Mutating a minibinder against a YhcH/YjgK/YiaL family protein

The target, a YhcH/YjgK/YiaL family protein from Odoribacter: MIIGSLTQTKRFEILHPDFKKVFEYVRSGNWQQVTAGKIILEEDKIWVNVDEVTGKSREAAKLEAHNRFIDIQIPLLQEETFGWEERGRLAMEEEEGYQVQNDILFYQERPALYFTLPVGDFVIFFPEDAHAPCIGNGKMKKMVVKVKL

The starting 94-residue minibinder: QLLFLLNFLPNFKGKDKKFRYIFELPDYGVKYEILLEYNADTKLLIVQVIVKQPVDEEVVKEIIRETKKIVDEIKKRHPDVTVIKAMQVPGNSQ

Modelled complex:
Amino acid sequence: MIIGSLTQTKRFEILHPDFKKVFEYVRSGNWQQVTAGKIILEEDKIWVNVDEVTGKSREAAKLEAHNRFIDIQIPLLQEETFGWEERGRLAMEEEEGYQVQNDILFYQERPALYFTLPVGDFVIFFPEDAHAPCIGNGKMKKMVVKVKL
Amino acid sequence: QLLFLLNFLPNFKGKDKKFRYIFELPDYGVKYEILLEYNADTKLLIVQVIVKQPVDEEVVKEIIRETKKIVDEIKKRHPDVTVIKAMQVPGNSQ
């Protein structure tokens, strides 16, 4: 798991061939005014979901993980709290619950830690990072960037 | 024609510029827009392809194919400009 600021992305751009493009795009816009929906940067490889959601309690937010895509999650209007756990410590196996179509596996265990990102920061979740997103109060707007491994 | 649009790219001087064009796929009854947003400080051009109506995957692929021709021509004419195409589709808030 990597936490950083959108004010300085260059050190993180070397972590994946497509991250430079992703951060250039993310830094280029005024996302607070963008309508919720899907933005395709590269077909089947890179896209952005602009989500408007109601924040969840910590108890309601389930740990999830992905096998084929990296997540970059970015709060847009208000801070967002995330739960995190090392995936290797979780009991659910892929064969039992992995949803291939959505590249997602949900877990019943509680996060090992919680952290809060302000607007202007990002978190990168790799496949080994189980995460419980969208924790907060009231209406939330965020970007979820998907980057194929 | 799309080539007419490209004749205005050399006029990206100084301040940020936005240009909007409307396109159609008559065989599908679909319209889409291309919004060009240029940042002169970073030499970054965002080519926003905006689809305001629900469309199936075949139409999305067709729009991707047609708009790739525009991006390829921009890159050829302006190798010093970083070009990012972003296609917005409605409907699937997560």

The site comprised the target's helical K21, E24, Y25 and S28, its strand from G37 to L41, and loop residues including V34 and E43. The binder's fourth strand paired with that strand through backbone hydrogen bonds, while its third strand and second helix made contacts alongside.

All structures and binding outcomes here were computed, and none was measured. Each candidate was built on the template, meaning the best design so far. Mutations always refer to the binder.

The first candidate combined L44R and A86V. L44 had grazed the target's E24 and S28, and A86 had rested against its Y25. Following these mutations, the target was predicted to be bound far less well, with no reliable pose. Branched valine may have crowded the interface, though the arginine could also have been responsible.

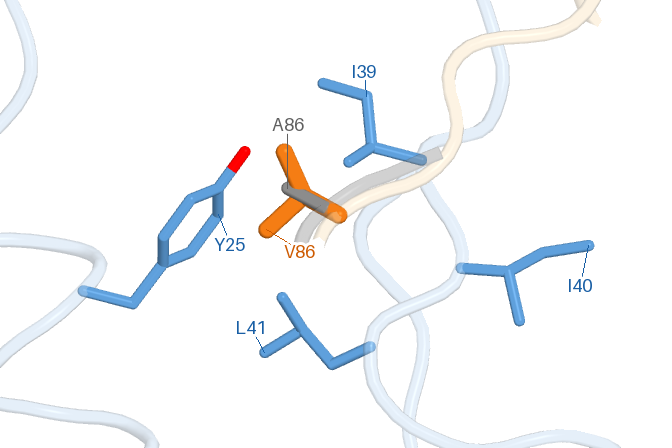
A86V beside the target's Y25, I39, I40 and L41, with the old side chain gray, the new one orange and target residues blue. Each close-up shows one of several predicted models, with close polar atoms joined by dashes; the discussion ignores those that don't recur across predictions.

Next came T82K and Q94L. T82 had brushed the target's E24, and the terminal Q94 had lain against its N49. Affinity was expected to stay about the same. K82 formed a salt bridge with E24 but approached the target's positive K20, so attraction and repulsion may have cancelled. L94 made no lasting contact.

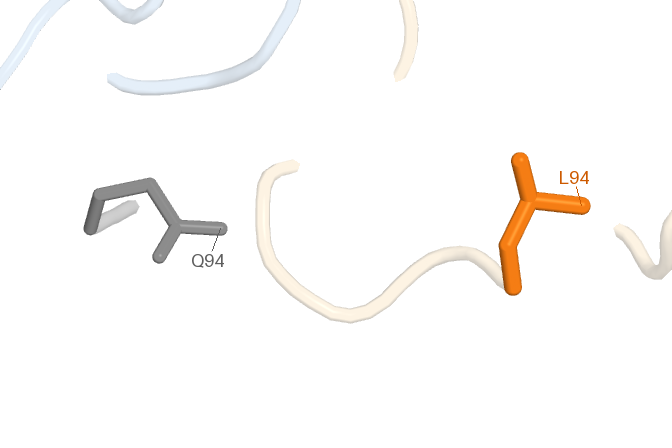
Q94L, with the old binder laid onto the new pose and no target residue close enough to draw.

K85F and V89W put aromatics on the fourth strand. K85 had skimmed the target's I40 and L41, while V89 had packed against its K38 and shared a backbone hydrogen bond with it. Predicted binding strength was far lower. Yet those contacts survived, and W89 also reached I40, so the contacts left the drop unexplained.

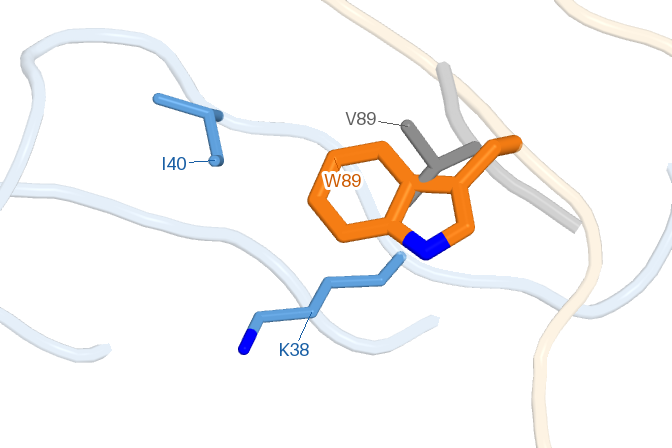
V89W with the target's K38 and I40.

A86M, M87F and Q94Y changed the residues meeting the target's Y25, I40 backbone and N49, respectively. With these in place, modelled binding was much weaker, and no dependable pose emerged. Paired strands leave limited room, so two larger neighboring side chains may have held them apart.

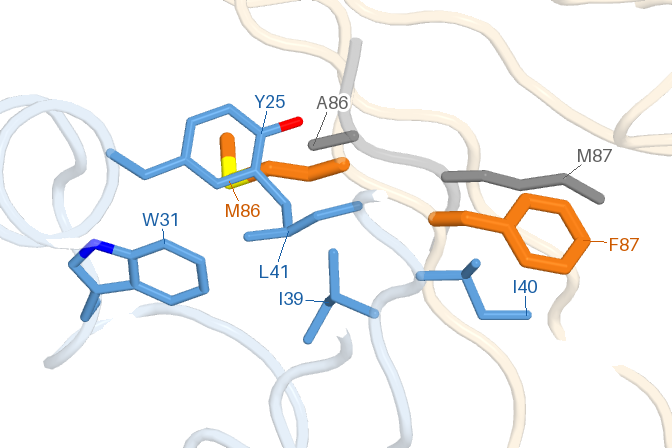
A86M and M87F with the target's Y25, W31, I39, I40 and L41.

I46F and A86D replaced two residues touching the target's Y25, with I46 also touching its S28. The target was predicted to be held far more weakly, and the complex could not be modelled with confidence. Burying aspartate's charge is costly and phenylalanine needs more space, so either could have spoiled this patch.

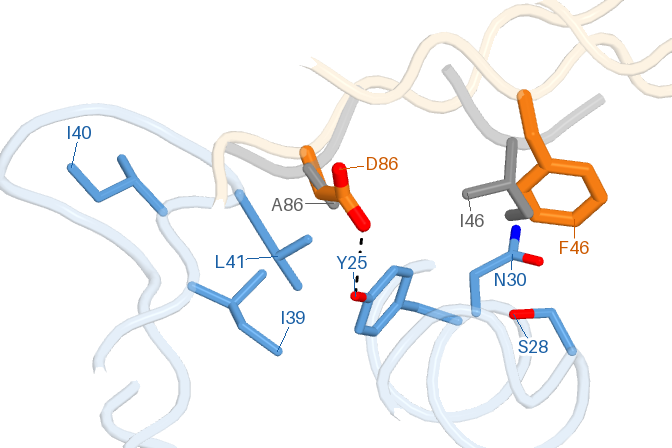
A86D and I46F with the target's Y25, S28, N30, I39, I40 and L41.

Another candidate paired I84Q with M87W. I84 had nestled against the target's K21, E24 and Y25, and M87 had hydrogen-bonded to its I40 backbone. Computed affinity fell sharply, without a convincing pose. Polar glutamine may have suited the tyrosine ring and neighboring carbon chains poorly, or tryptophan may have been too large.

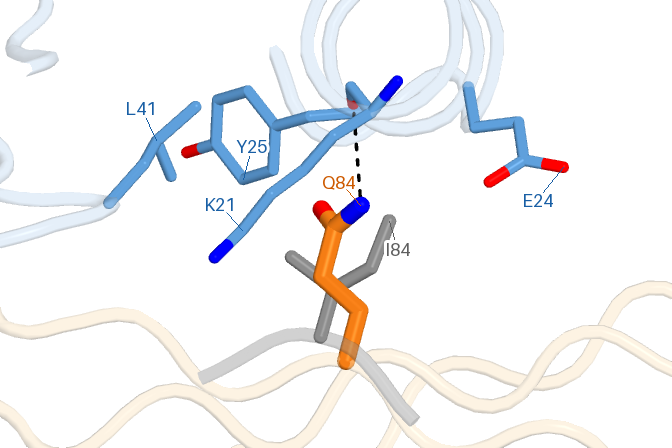
I84Q with the target's K21, E24, Y25 and L41.

I84F, M87F and Q94I revisited those two positions and the terminal contact with the target's N49. Binding strength seemed far lower in the prediction, again with no trustworthy pose. All three replacements were hydrophobic, which suggested that shape mattered as well as greasiness.

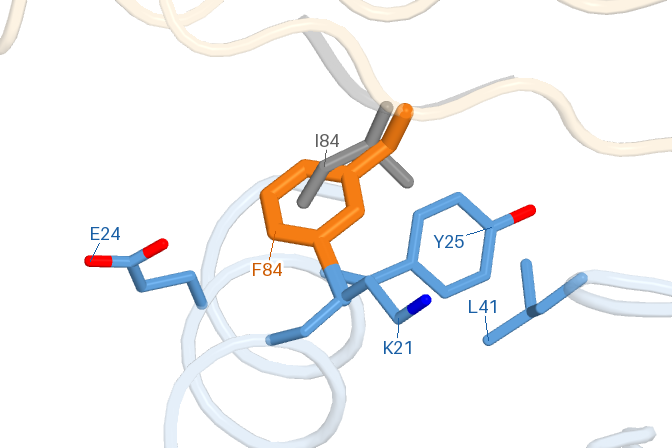
I84F with the target's K21, E24, Y25 and L41.

V60A trimmed a helix residue that had grazed the target's I40, while A86V enlarged the alanine against its Y25. With both in place, predicted binding was much weaker. V86 touched the target's Y25, I39 and L41, but A60 made no stable contact and the binder's I64 lost the target's E43. Valine may have acted as a wedge, although V60A could have contributed.

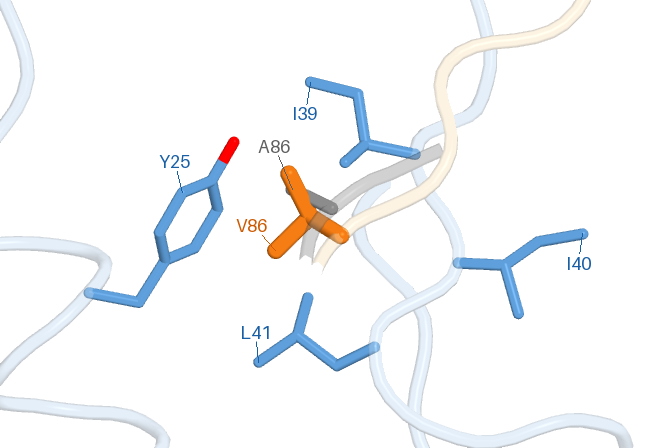
A86V with the target's Y25, I39, I40 and L41.

K61R, A86Q and Q94E altered a faint contact with the target's E43 and the packing on its Y25 and N49. The target was expected to be bound far less well, and no credible pose was found. Glutamine was perhaps too long and polar for alanine's place, though its effect was not isolated.

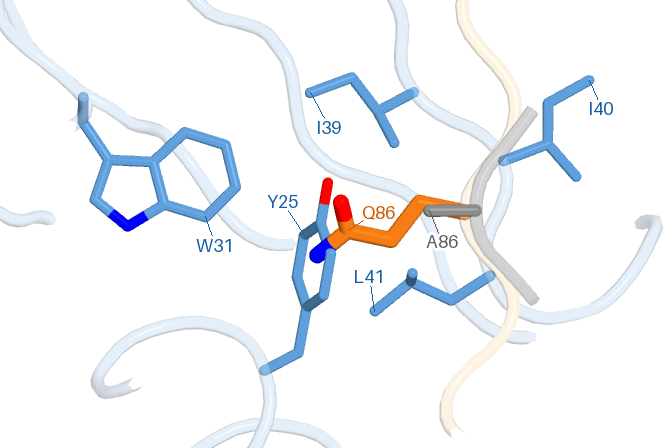
A86Q, laid onto the earlier design's pose, with the target's Y25, W31, I39, I40 and L41.

I64L, K85R and M87L came next. I64 had leaned on the target's E43, K85 had skimmed its I40 and L41, and M87 had bonded to the I40 backbone. Predicted affinity increased, and this candidate became the template. L64 and R85 kept the old contacts, while L87 retained the hydrogen bond and added packing against I40. Leucine plausibly fitted that hydrophobic neighbor well, but the gain belonged to the trio.

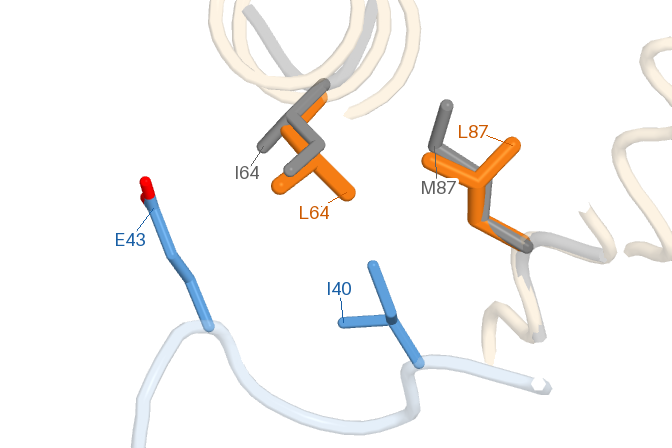
M87L and I64L with the target's I40 and E43.

I46V, K61D and Q88N shortened three side chains. I46 had touched the target's Y25 and S28, K61 now packed on its E43, and Q88 lay against its I39. Modelled binding strength was lower than for the new template. V46 kept Y25 but traded S28 for the target's N30, and N88 added its V34. D61 put a negative charge beside E43, making repulsion a likely contributor.

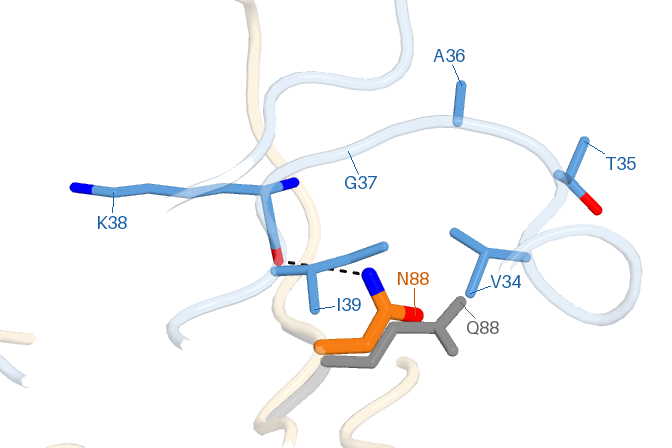
Q88N with the target's V34, T35, A36, G37, K38 and I39.

I46E, R85L and L87M changed the residues against the target's Y25 and S28, near its I40 and L41, and on its I40, respectively. Computed binding was much weaker. E46 hydrogen-bonded to the target's N30 instead, L85 grazed only L41, and M87 kept just the backbone bond. The binder's I84 lost the target's K21, its Q88 moved from I39 to V34, and its K68 gained a salt bridge to the target's E42. The new polar contacts apparently could not replace the lost packing.

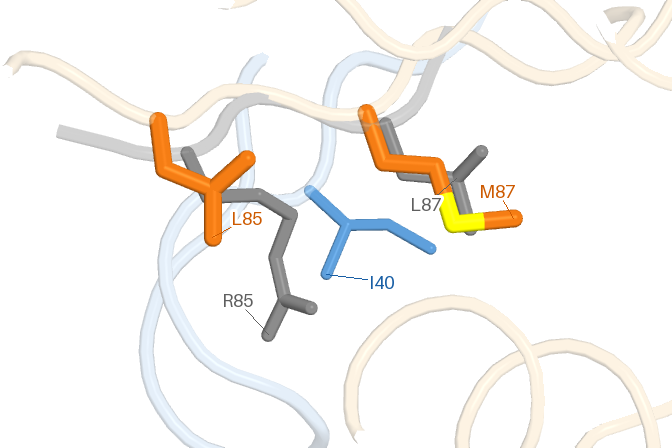
L87M and R85L with the target's I40.

L44K and K61R placed positive side chains near target glutamates, where L44 had brushed E24 and S28 and K61 had packed on E43. The target was predicted to be bound far more weakly. K44 touched E24 and R61 formed a salt bridge with E43, but the binder's I84 lost the target's K21. Charge at 44 may have disturbed the packing nearby.

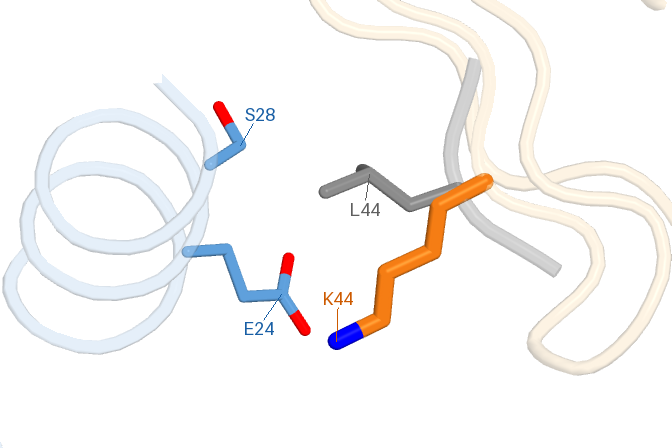
L44K with the target's E24 and S28.

L87I and Q88E changed the residues lying on the target's I40 and I39. Expected affinity decreased. I87 kept the backbone bond but lost the packing, and E88 left I39 for the target's V34. The binder's E37 and I46 also reached the target's N30. Isoleucine's earlier branch or glutamate's charge may have shifted the fit.

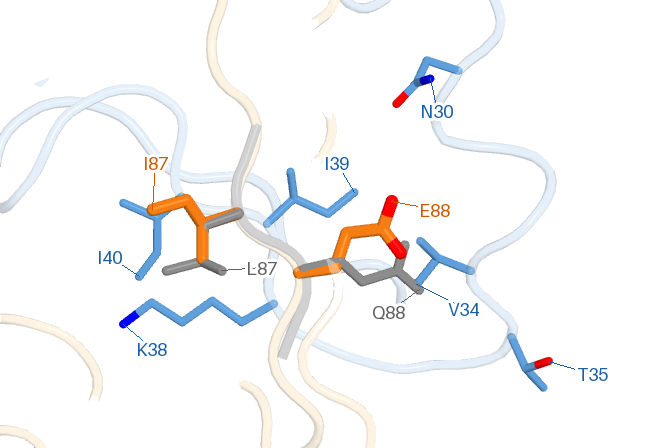
Q88E and L87I with the target's N30, V34, T35, K38, I39 and I40.

L36Y and I50T changed residues with no lasting target contact, and the accompanying V89L changed the partner of the target's K38. Predicted binding strength was about level with the template, which was kept. Y36 and T50 stayed clear of the target. L89 lost the packing on K38 but held the backbone bond, suggesting that this packing was dispensable.

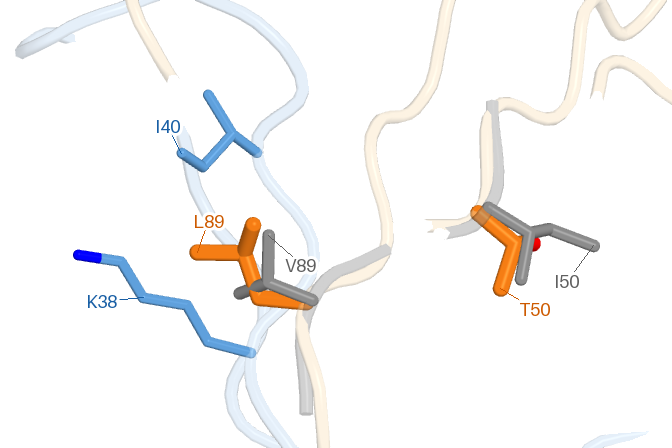
V89L and I50T with the target's K38 and I40.

F23Y and E57Q altered the first strand and second helix, where neither residue had consistently touched the target. With both in place, modelled binding was stronger, and this candidate became the template. Neither new residue made a stable contact, so the contacts did not explain the gain. An indirect effect on the binder's fold or charge was possible.

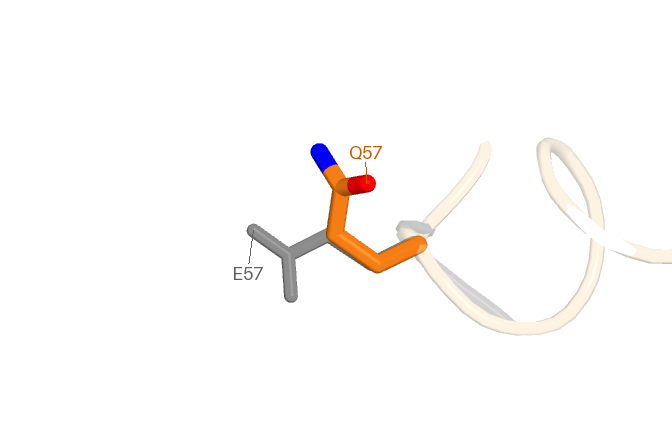
E57Q, with no target residue close enough to draw.

That candidate was the best overall, carrying F23Y, E57Q, I64L, K85R and M87L. It had a confidently modelled interface and was predicted to bind better than the starting design.

Its sequence: QLLFLLNFLPNFKGKDKKFRYIYELPDYGVKYEILLEYNADTKLLIVQVIVKQPVDQEVVKEILRETKKIVDEIKKRHPDVTVIRALQVPGNSQ

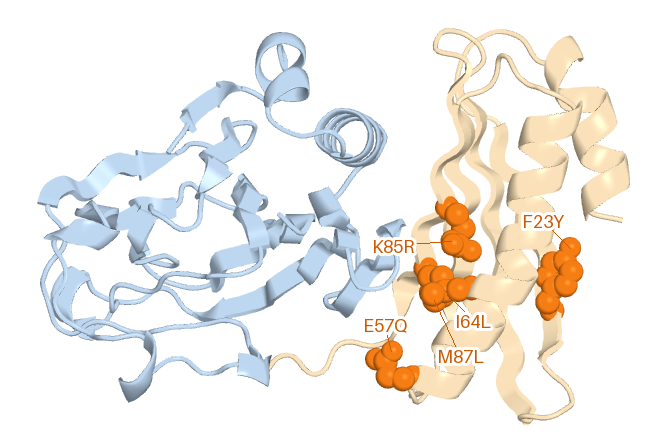
The final complex, with the target pale blue, the binder pale orange and side chains that differ from the start as orange spheres.

For this target, the predictions favor a paired strand, with binder positions 87 and 89 hydrogen-bonding to the backbone of the target's I40 and K38. They favor leucine at 87 against I40, glutamine at 88 against I39, and valine or leucine at 89. Around the target's Y25 they favor isoleucines at 46 and 84 and a small alanine at 86, while its E43 is met by the binder's K61 and L64.

The predictions argue against anything larger than alanine at 86, aromatics along 84 to 89, charge at 44 or 46, and acids at 61 or 88. Because mutations always came in groups, these are patterns rather than separate verdicts. Across them, close-fitting hydrophobic side chains fared better than added bulk or new salt bridges.